# Substitutions in an antibody Fv against an integration host factor-like protein

The target was the integration host factor-like helix-two turn-helix domain-containing protein from Micrococcaceae.

Target sequence: MALKELTSEEREAARSKALQARTARADLKESFRAGKTTLQSVFETADVDDAIGRMRTVDLLQTLQGVGEVRAAKIMETCGISPNRRLRGLGRRQREALIAYIGR

Starting Fv, numbered sequentially along each chain: VH: EVQLVQSGAEVKKPGESLKISCKGSGYSITDYNIAWVRQMPGKGLEWMGMINMGNSDTRYSPSFQGQVTISADKSITTAYLQWSSLKASDTAMYYCARTTPLLKYHLFYWGQGTLVTVSS VL: DIVMTQTPLSSPVTLGQPASISCRSSQSLLDDKGYNQLSWLQQRPGQPPRLLIYKGLNRVSGVPDRFSGSGAGTDFTLKISRVEAEDVGVYYCMQGLQDPFTFGGGTKVEIK

In silico complex, binder last:
């Protein structure tokens, strides 16, 4: 009895949270690609917001023009970042390296 | 670590001017809001207004428009709340609170508060 | 102005038992992007407010998972699954959808 008995309200809440997370990530990707926000602002929000904090670093980098999967992986390797690292999981030195490399 | 440090408690008389401060540290971003929130003794919270620290865009609650001035000195990461002529009814705790650049309508970081006492 | 109505005014709770706080807004808090611009704040005795929940249901990093937010539109709920001694204080909802931002009247949670 303690498992999987979600009310209709609980199921809708979970669905809404998942949708909000996807929307937040899409909004961030668009803003970052357009140059309307910086990596510093992204990291600051990633430290308090789970949707942004759990976003893969490689996914953010691929929003940059001319940066596909291969180039994003190379940038991360140059900055000492493992391939699956999420934004909140980047240490201070890794964040500084990425900011310096990207220039914005 | 992000911190907001407010100026110390004030004891004033009616008619006196006052300017209290909220200094941010532990970050280098500028595109965020600082809100001022009043809490009268034994009462709830009231939003007084906000200032964007990047462009100085300033917004006031209608209840406080013309009663206070919200301003900033961006070179020292400091926001201010100012009265030209204090009233006894201004006795309250005043908090500053800060948003994030991507979440500008939620108050993630709070100062310790500044107690302002206005009495004859 | 959007009026925020909280109930109950006071919630005395036995340690380890749940608490539930309701907040109702005079109009929908749903914005153009589908976010509910609703926050829950905790103010422990003698302390500044602390943000617990934003956008109606998102827990701030570092807030214990016994706190959960739910609801949408005009009706929102903050739940504490098992109240601890450190949860004593006043809880506020706040809307950030439009100026002026407005708070509920507060709900005092205390141990009985």
């Amino acid at each position: 009895m303690a498992l999987k008995e979600l009310t209709s309200e609980e199921r809708e809440a979970a669905r809404s949270k998942a949708l909000q997370a996807r929307t937040a990530r899409a909004d961030l990707k668009e803003s970052f690609r357009a140059g309307k926000t910086t990596l510093q602002s992204v990291f600051e929000t990633a430290d308090v917001d789970d949707a942004i904090g759990r976003m893969r670093t490689v996914d953010l980098l691929q929003t940059l023009q001319g940066v596909g999967e291969v180039r994003a992986a190379k940038i991360m390797e140059t900055c000492g970042i493992s391939p699956n690292r999420r934004l909140r999981g980047l240490g201070r030195r890794q964040r500084e390296a990425l900011i310096a490399y990207i220039g914005r | 670590e992000v911190q907001l440090v407010q100026s110390g408690a004030e004891v004033k008389k009616p008619g006196e001017s006052l300017k209290i401060s909220c200094k941010g540290s532990g970050y280098s971003i500028t595109d965020y809001n600082i809100a001022w929130v009043r809490q009268m003794p034994g009462k709830g919270l009231e939003w007084m207004g906000m200032i964007n620290m990047g462009n100085s865009d300033t917004r006031y609650s209608p209840s406080f428009q013309g009663q206070v001035t919200i301003s900033a000195d961006k070179s020292i990461t400091t926001a201010y709340l100012q009265w030209s002529s204090l009233k006894a009814s201004d006795t309250a705790m005043y908090y500053c609170a800060r948003t994030t650049p991507l979440l500008k309508y939620h108050l993630f970081y709070w100062g310790q508060g500044t107690l302002v006492t206005v009495s004859s | 102005d959007i009026v925020m109505t909280q109930t109950p005014l006071s919630s005395p709770v036995t340690l380890g038992q749940p608490a539930s706080i309701s907040c109702r807004s005079s109009q929908s808090l749903l914005d153009d992007k589908g976010y509910n611009q609703l926050s829950w704040l905790q103010q422990r005795p003698g302390q500044p407010p602390r943000l617990l929940i934003y956008k109606g249901l998102n827990r701030v990093s570092g807030v214990p998972d016994r706190f959960s937010g739910s609801g949408a539109g005009t009706d929102f709920t903050l739940k504490i699954s098992r109240v601890e001694a450190e949860d004593v204080g006043v809880y506020y909802c706040m809307q950030g959808l439009q100026d002026p931002f407005t708070f509920g009247g507060g709900t005092k949670v205390e141990i009985k």

All structures and binding outcomes described here were predicted by computer, and none was measured.

## Round 1: heavy I29M

In CDR-H1, heavy I29 rested against target Q40 and E44. Replacing it with methionine left predicted binding unchanged, and the starting design remained the incumbent. The methionine found no lasting contact, but heavy T30 picked up both target residues and heavy P101 reached E44, which may have compensated.

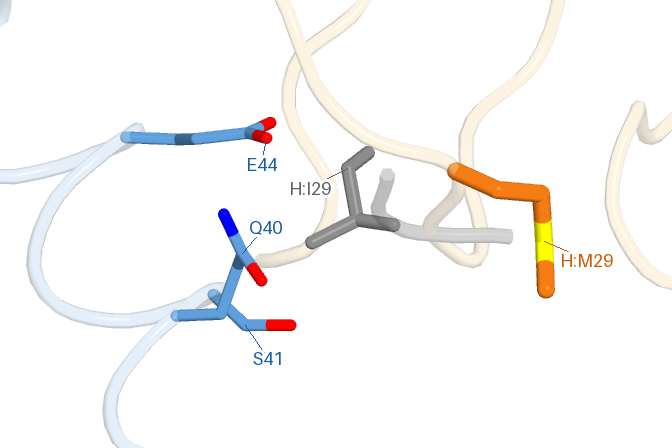
Heavy I29M is shown with the old side chain in gray, the new one in orange, and target Q40, S41 and E44 in blue. Only one of the repeated predictions is pictured each time, with dashes for its possible hydrogen bonds; the text goes by what most predictions agree on, which may be fewer bonds.

## Round 2: heavy Y27F + I29V

Heavy Y27, which had no stable target contact, lost its hydroxyl, while heavy I29, against target Q40 and E44, was shortened by one carbon. Predicted binding improved, and the pair was carried forward. Heavy F27 only grazed target E44, and the valine lay against target Q40 and S41. The loop may have fitted this helix better, but neither substitution could be credited alone.

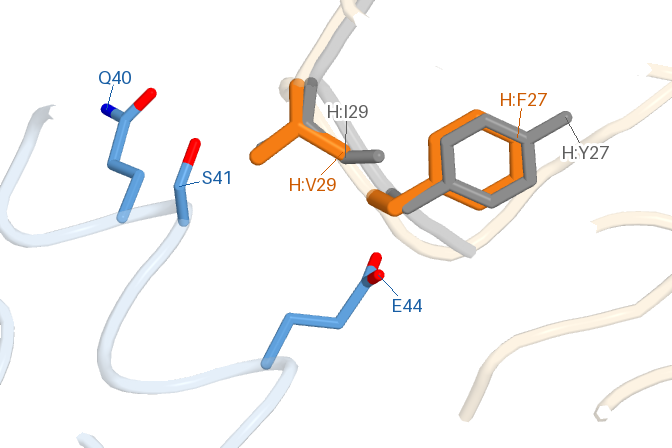
Heavy Y27F + I29V is shown with target Q40, S41 and E44.

## Round 3: light F101W

Light F101 in CDR-L3, which made no persistent contact with the target, was enlarged to tryptophan. The result was a predicted gain and a new incumbent. The tryptophan also stayed off the target, but heavy L102 gained contacts with target S41 and V42. The larger ring may have acted indirectly, by positioning CDR-H3.

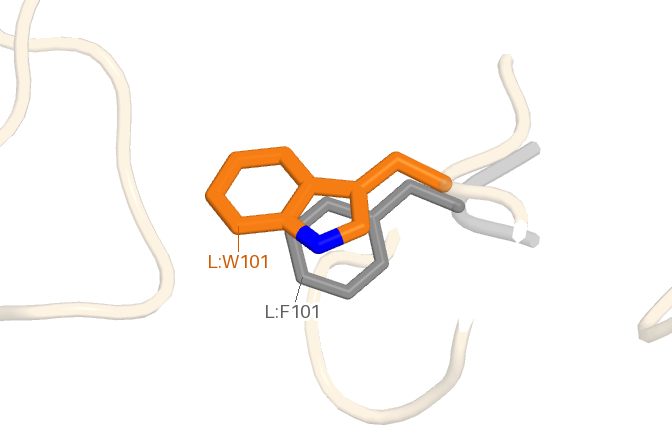
Light F101W is shown, with no target residue near enough to draw.

## Round 4: heavy L103D

Aspartate replaced heavy L103, a CDR-H3 residue lying against target T45. Predicted binding was reduced, so leucine stayed. Despite added light-chain contacts, the exchange put a carboxylate near target D49 and removed the packing on T45. Either could have contributed to the loss.

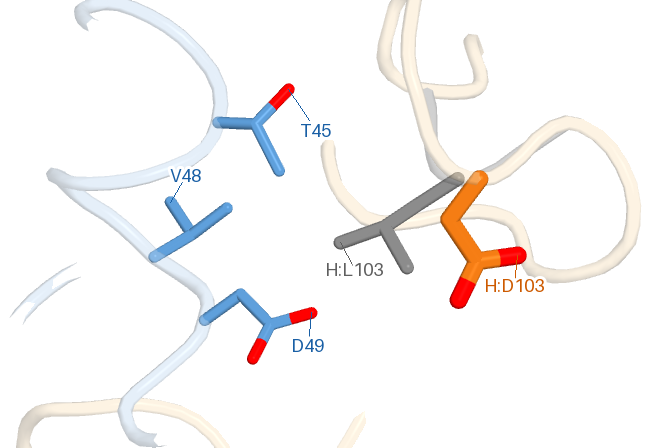
Heavy L103D is shown with target T45, V48 and D49.

## Round 5: heavy V29S

Heavy V29, which touched target Q40 in the incumbent, became serine. The substitution was predicted to be harmless but was not adopted. Serine formed a hydrogen bond to target E44, apparently an even trade for the lost packing.

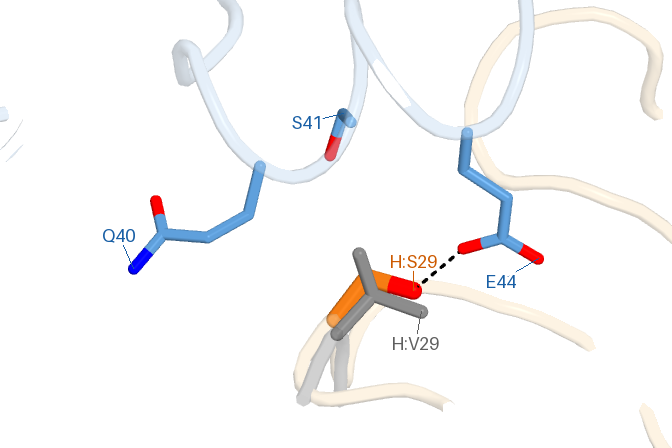
Heavy V29S is shown with target Q40, S41 and E44.

## Round 6: heavy V29T + L103D

Polar residues replaced heavy V29 and L103, which touched target Q40 and T45 respectively. The pair brought a predicted loss and was set aside. Threonine contacted target Q40 and S41 and hydrogen-bonded to E44, whereas aspartate had no regular partner. Round 4 made aspartate the likelier cause, although threonine was not tested alone.

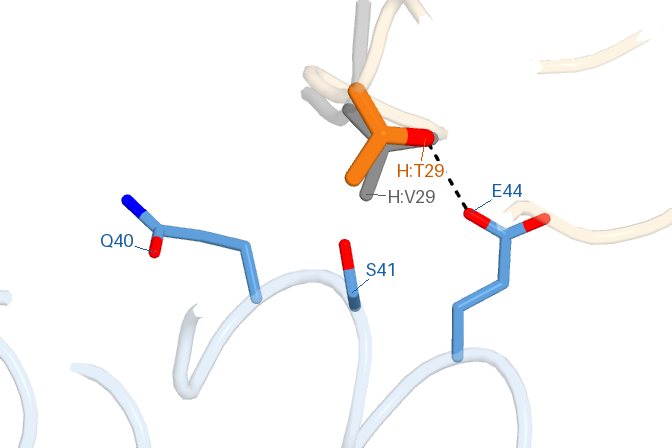
Heavy V29T is shown with target Q40, S41 and E44.

## Round 7: heavy F108Y

A hydroxyl was added to heavy F108, whose ring in CDR-H3 met target V48. This was predicted to be harmful, and the incumbent stood. The ring kept its contact, while heavy V29 gained target S41 and heavy L102 lost target V42. A polar group may have been awkward at this nonpolar site, though the contacts gave no clear explanation.

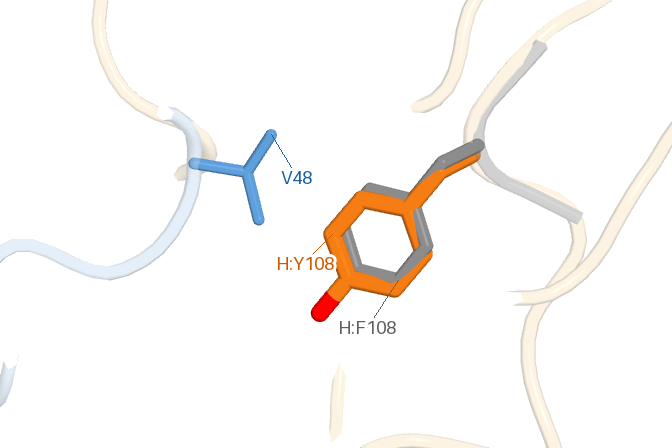
Heavy F108Y is shown with target V48.

## Round 8: heavy L103Q

Glutamine took the place of heavy L103 beside target T45. Predicted binding was sharply reduced, and leucine was retained. The amide hydrogen-bonded to target D49, but the packing on T45 disappeared. Since a neutral residue fared so poorly, lost nonpolar contact seemed to matter more here than charge repulsion.

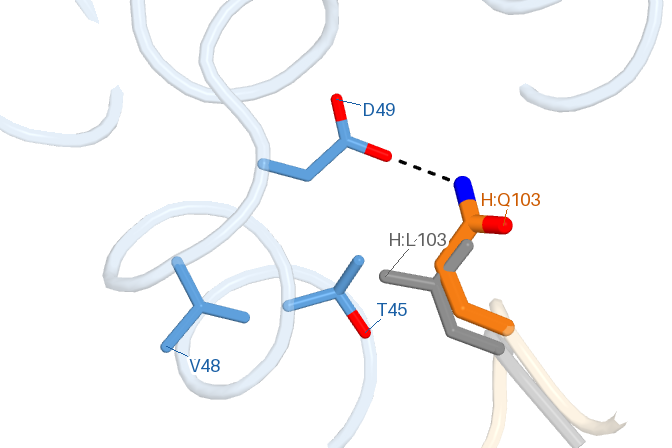
Heavy L103Q is shown with target T45, V48 and D49.

## Round 9: heavy L103Y

Heavy L103, still against target T45, was exchanged for tyrosine. A predicted gain made this variant the incumbent. Tyrosine covered target T45 and D49 and hydrogen-bonded to the latter. Elsewhere, light S61 gained a hydrogen bond to target D50, and heavy L102 lost target V42. The ring probably helped by preserving the leucine's packing while adding a polar contact.

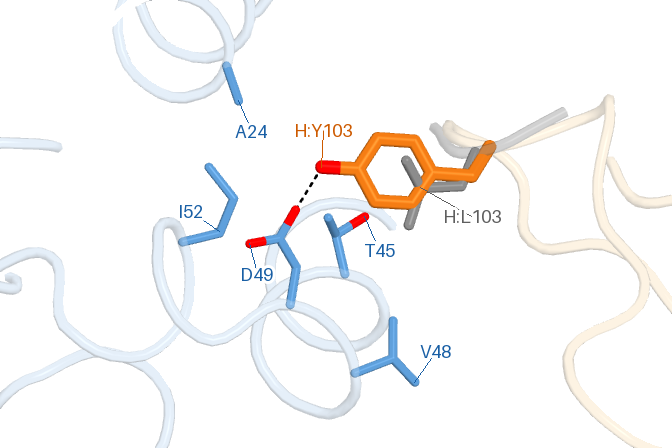
Heavy L103Y is shown with target A24, T45, V48, D49 and I52.

## Round 10: heavy P101A

Heavy P101 in CDR-H3, which leaned on target S41, became alanine. This was predicted to be helpful and was kept. The alanine backbone hydrogen-bonded to target E44, and heavy T100 settled against the same glutamate, although heavy L102 left target T45. Proline lacks a backbone NH, so supplying that donor plausibly explained the gain.

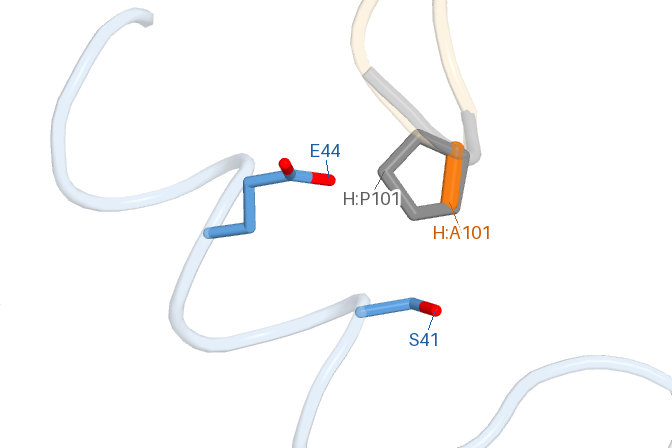
Heavy P101A is shown with target S41 and E44.

## Round 11: light L57D + R59D

Two CDR-L2 residues became aspartate: light L57, which spanned target S16, K17 and Q20, and light R59, which sat near the like charge of target K17. A large predicted loss followed, and neither was kept. Light D59 formed a salt bridge with target K17, but light D57 only brushed K17 and Q20. Losing the leucine's packing may have outweighed the new charge pair, though the effects were not separated.

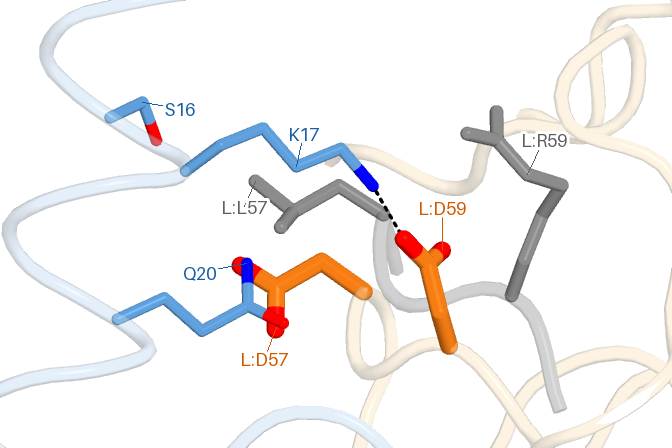
Light L57D + R59D is shown with target S16, K17 and Q20.

## Round 12: heavy Y103R

Arginine replaced heavy Y103, which lay over target T45 and D49 and hydrogen-bonded to D49. Predicted binding was greatly reduced, leaving the incumbent in place. Arginine still touched T45 and made a salt bridge with D49, so the contacts did not readily explain the loss. Its flexibility and the cost of desolvating its charge may have contributed, as may the separation of light Y35 from target T23.

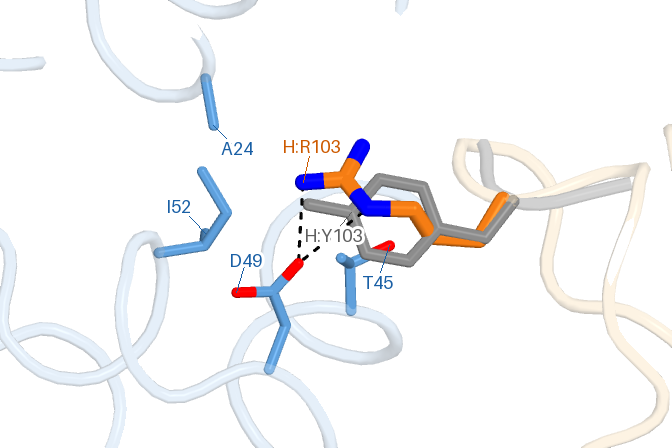
Heavy Y103R is shown with target A24, T45, D49 and I52.

## Round 13: heavy Y103D

Heavy Y103, the partner of target T45 and D49, was changed to aspartate. The outcome was a predicted loss, and tyrosine stayed. Aspartate held no consistent contact, probably being too short and polar to stand in for the ring.

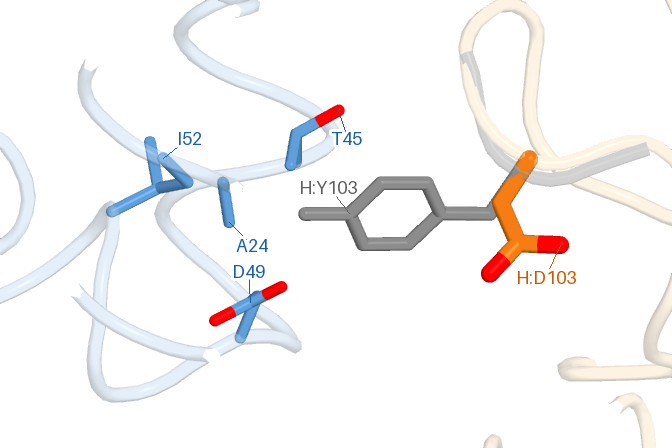
Heavy Y103D is shown with target A24, T45, D49 and I52.

## Round 14: light L57I

Light L57, lying along target S16, K17 and Q20, was swapped for its isomer. Predicted binding was essentially unchanged, and the incumbent was retained. Isoleucine kept K17 and Q20 but not S16, suggesting that similar nonpolar bulk was sufficient.

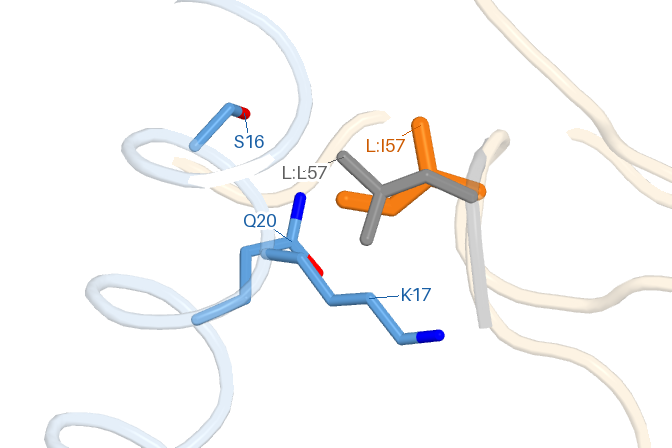
Light L57I is shown with target S16, K17 and Q20.

## Round 15: heavy Y109H

Heavy Y109 in CDR-H3, in only glancing contact with target V48, became histidine. With neither a predicted gain nor a loss, the incumbent stood. Histidine touched V48 just as lightly, consistent with a peripheral position.

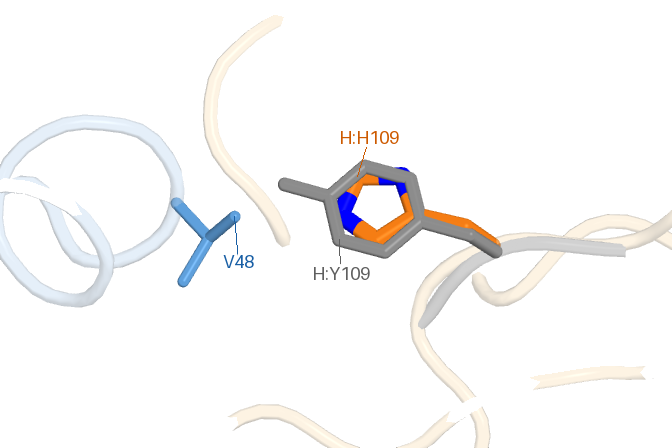
Heavy Y109H is shown with target V48.

## Heavy Y27F + I29V + P101A + L103Y with light F101W

The incumbent from round 10 was the best design overall, with predicted binding greatly improved over the start.

Its sequence: VH: EVQLVQSGAEVKKPGESLKISCKGSGFSVTDYNIAWVRQMPGKGLEWMGMINMGNSDTRYSPSFQGQVTISADKSITTAYLQWSSLKASDTAMYYCARTTALYKYHLFYWGQGTLVTVSS VL: DIVMTQTPLSSPVTLGQPASISCRSSQSLLDDKGYNQLSWLQQRPGQPPRLLIYKGLNRVSGVPDRFSGSGAGTDFTLKISRVEAEDVGVYYCMQGLQDPWTFGGGTKVEIK

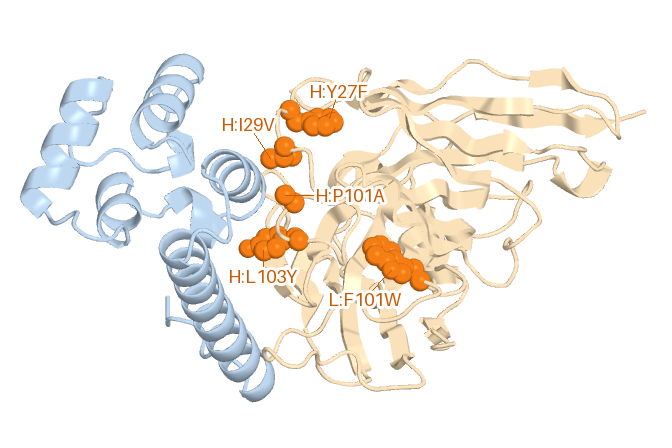
The whole final complex is shown with the target in pale blue, the binder in pale orange, and side chains that differ from the start as orange spheres.

## What the predictions favored

The heavy chain carried the modelled interface along target Q40 to D49. Target E44 received a salt bridge from heavy R98 and a backbone hydrogen bond from heavy 101, where alanine was preferred to proline. Heavy 103 favored tyrosine, which combined packing on target T45 with a hydrogen bond to D49. Heavy 108 favored phenylalanine over tyrosine against target V48. Heavy F27 with V29 was favored as a pair, and light W101 helped without a direct contact. Heavy 29 also tolerated serine, and heavy 109 histidine.

On the light chain, position 57 accepted leucine or isoleucine against target K17 and Q20. Light Y35, Y54, N58 and S61 hydrogen-bonded to target D27, D49, Q20 and V48 respectively, but were never varied.

The predictions argued against aspartate, glutamine or arginine at heavy 103, a hydroxyl on the ring at heavy 108, and paired aspartates at light 57 and 59. At heavy 103 especially, they favored a hydrogen bond added to broad nonpolar packing, and a polar contact or complementary charge was not enough.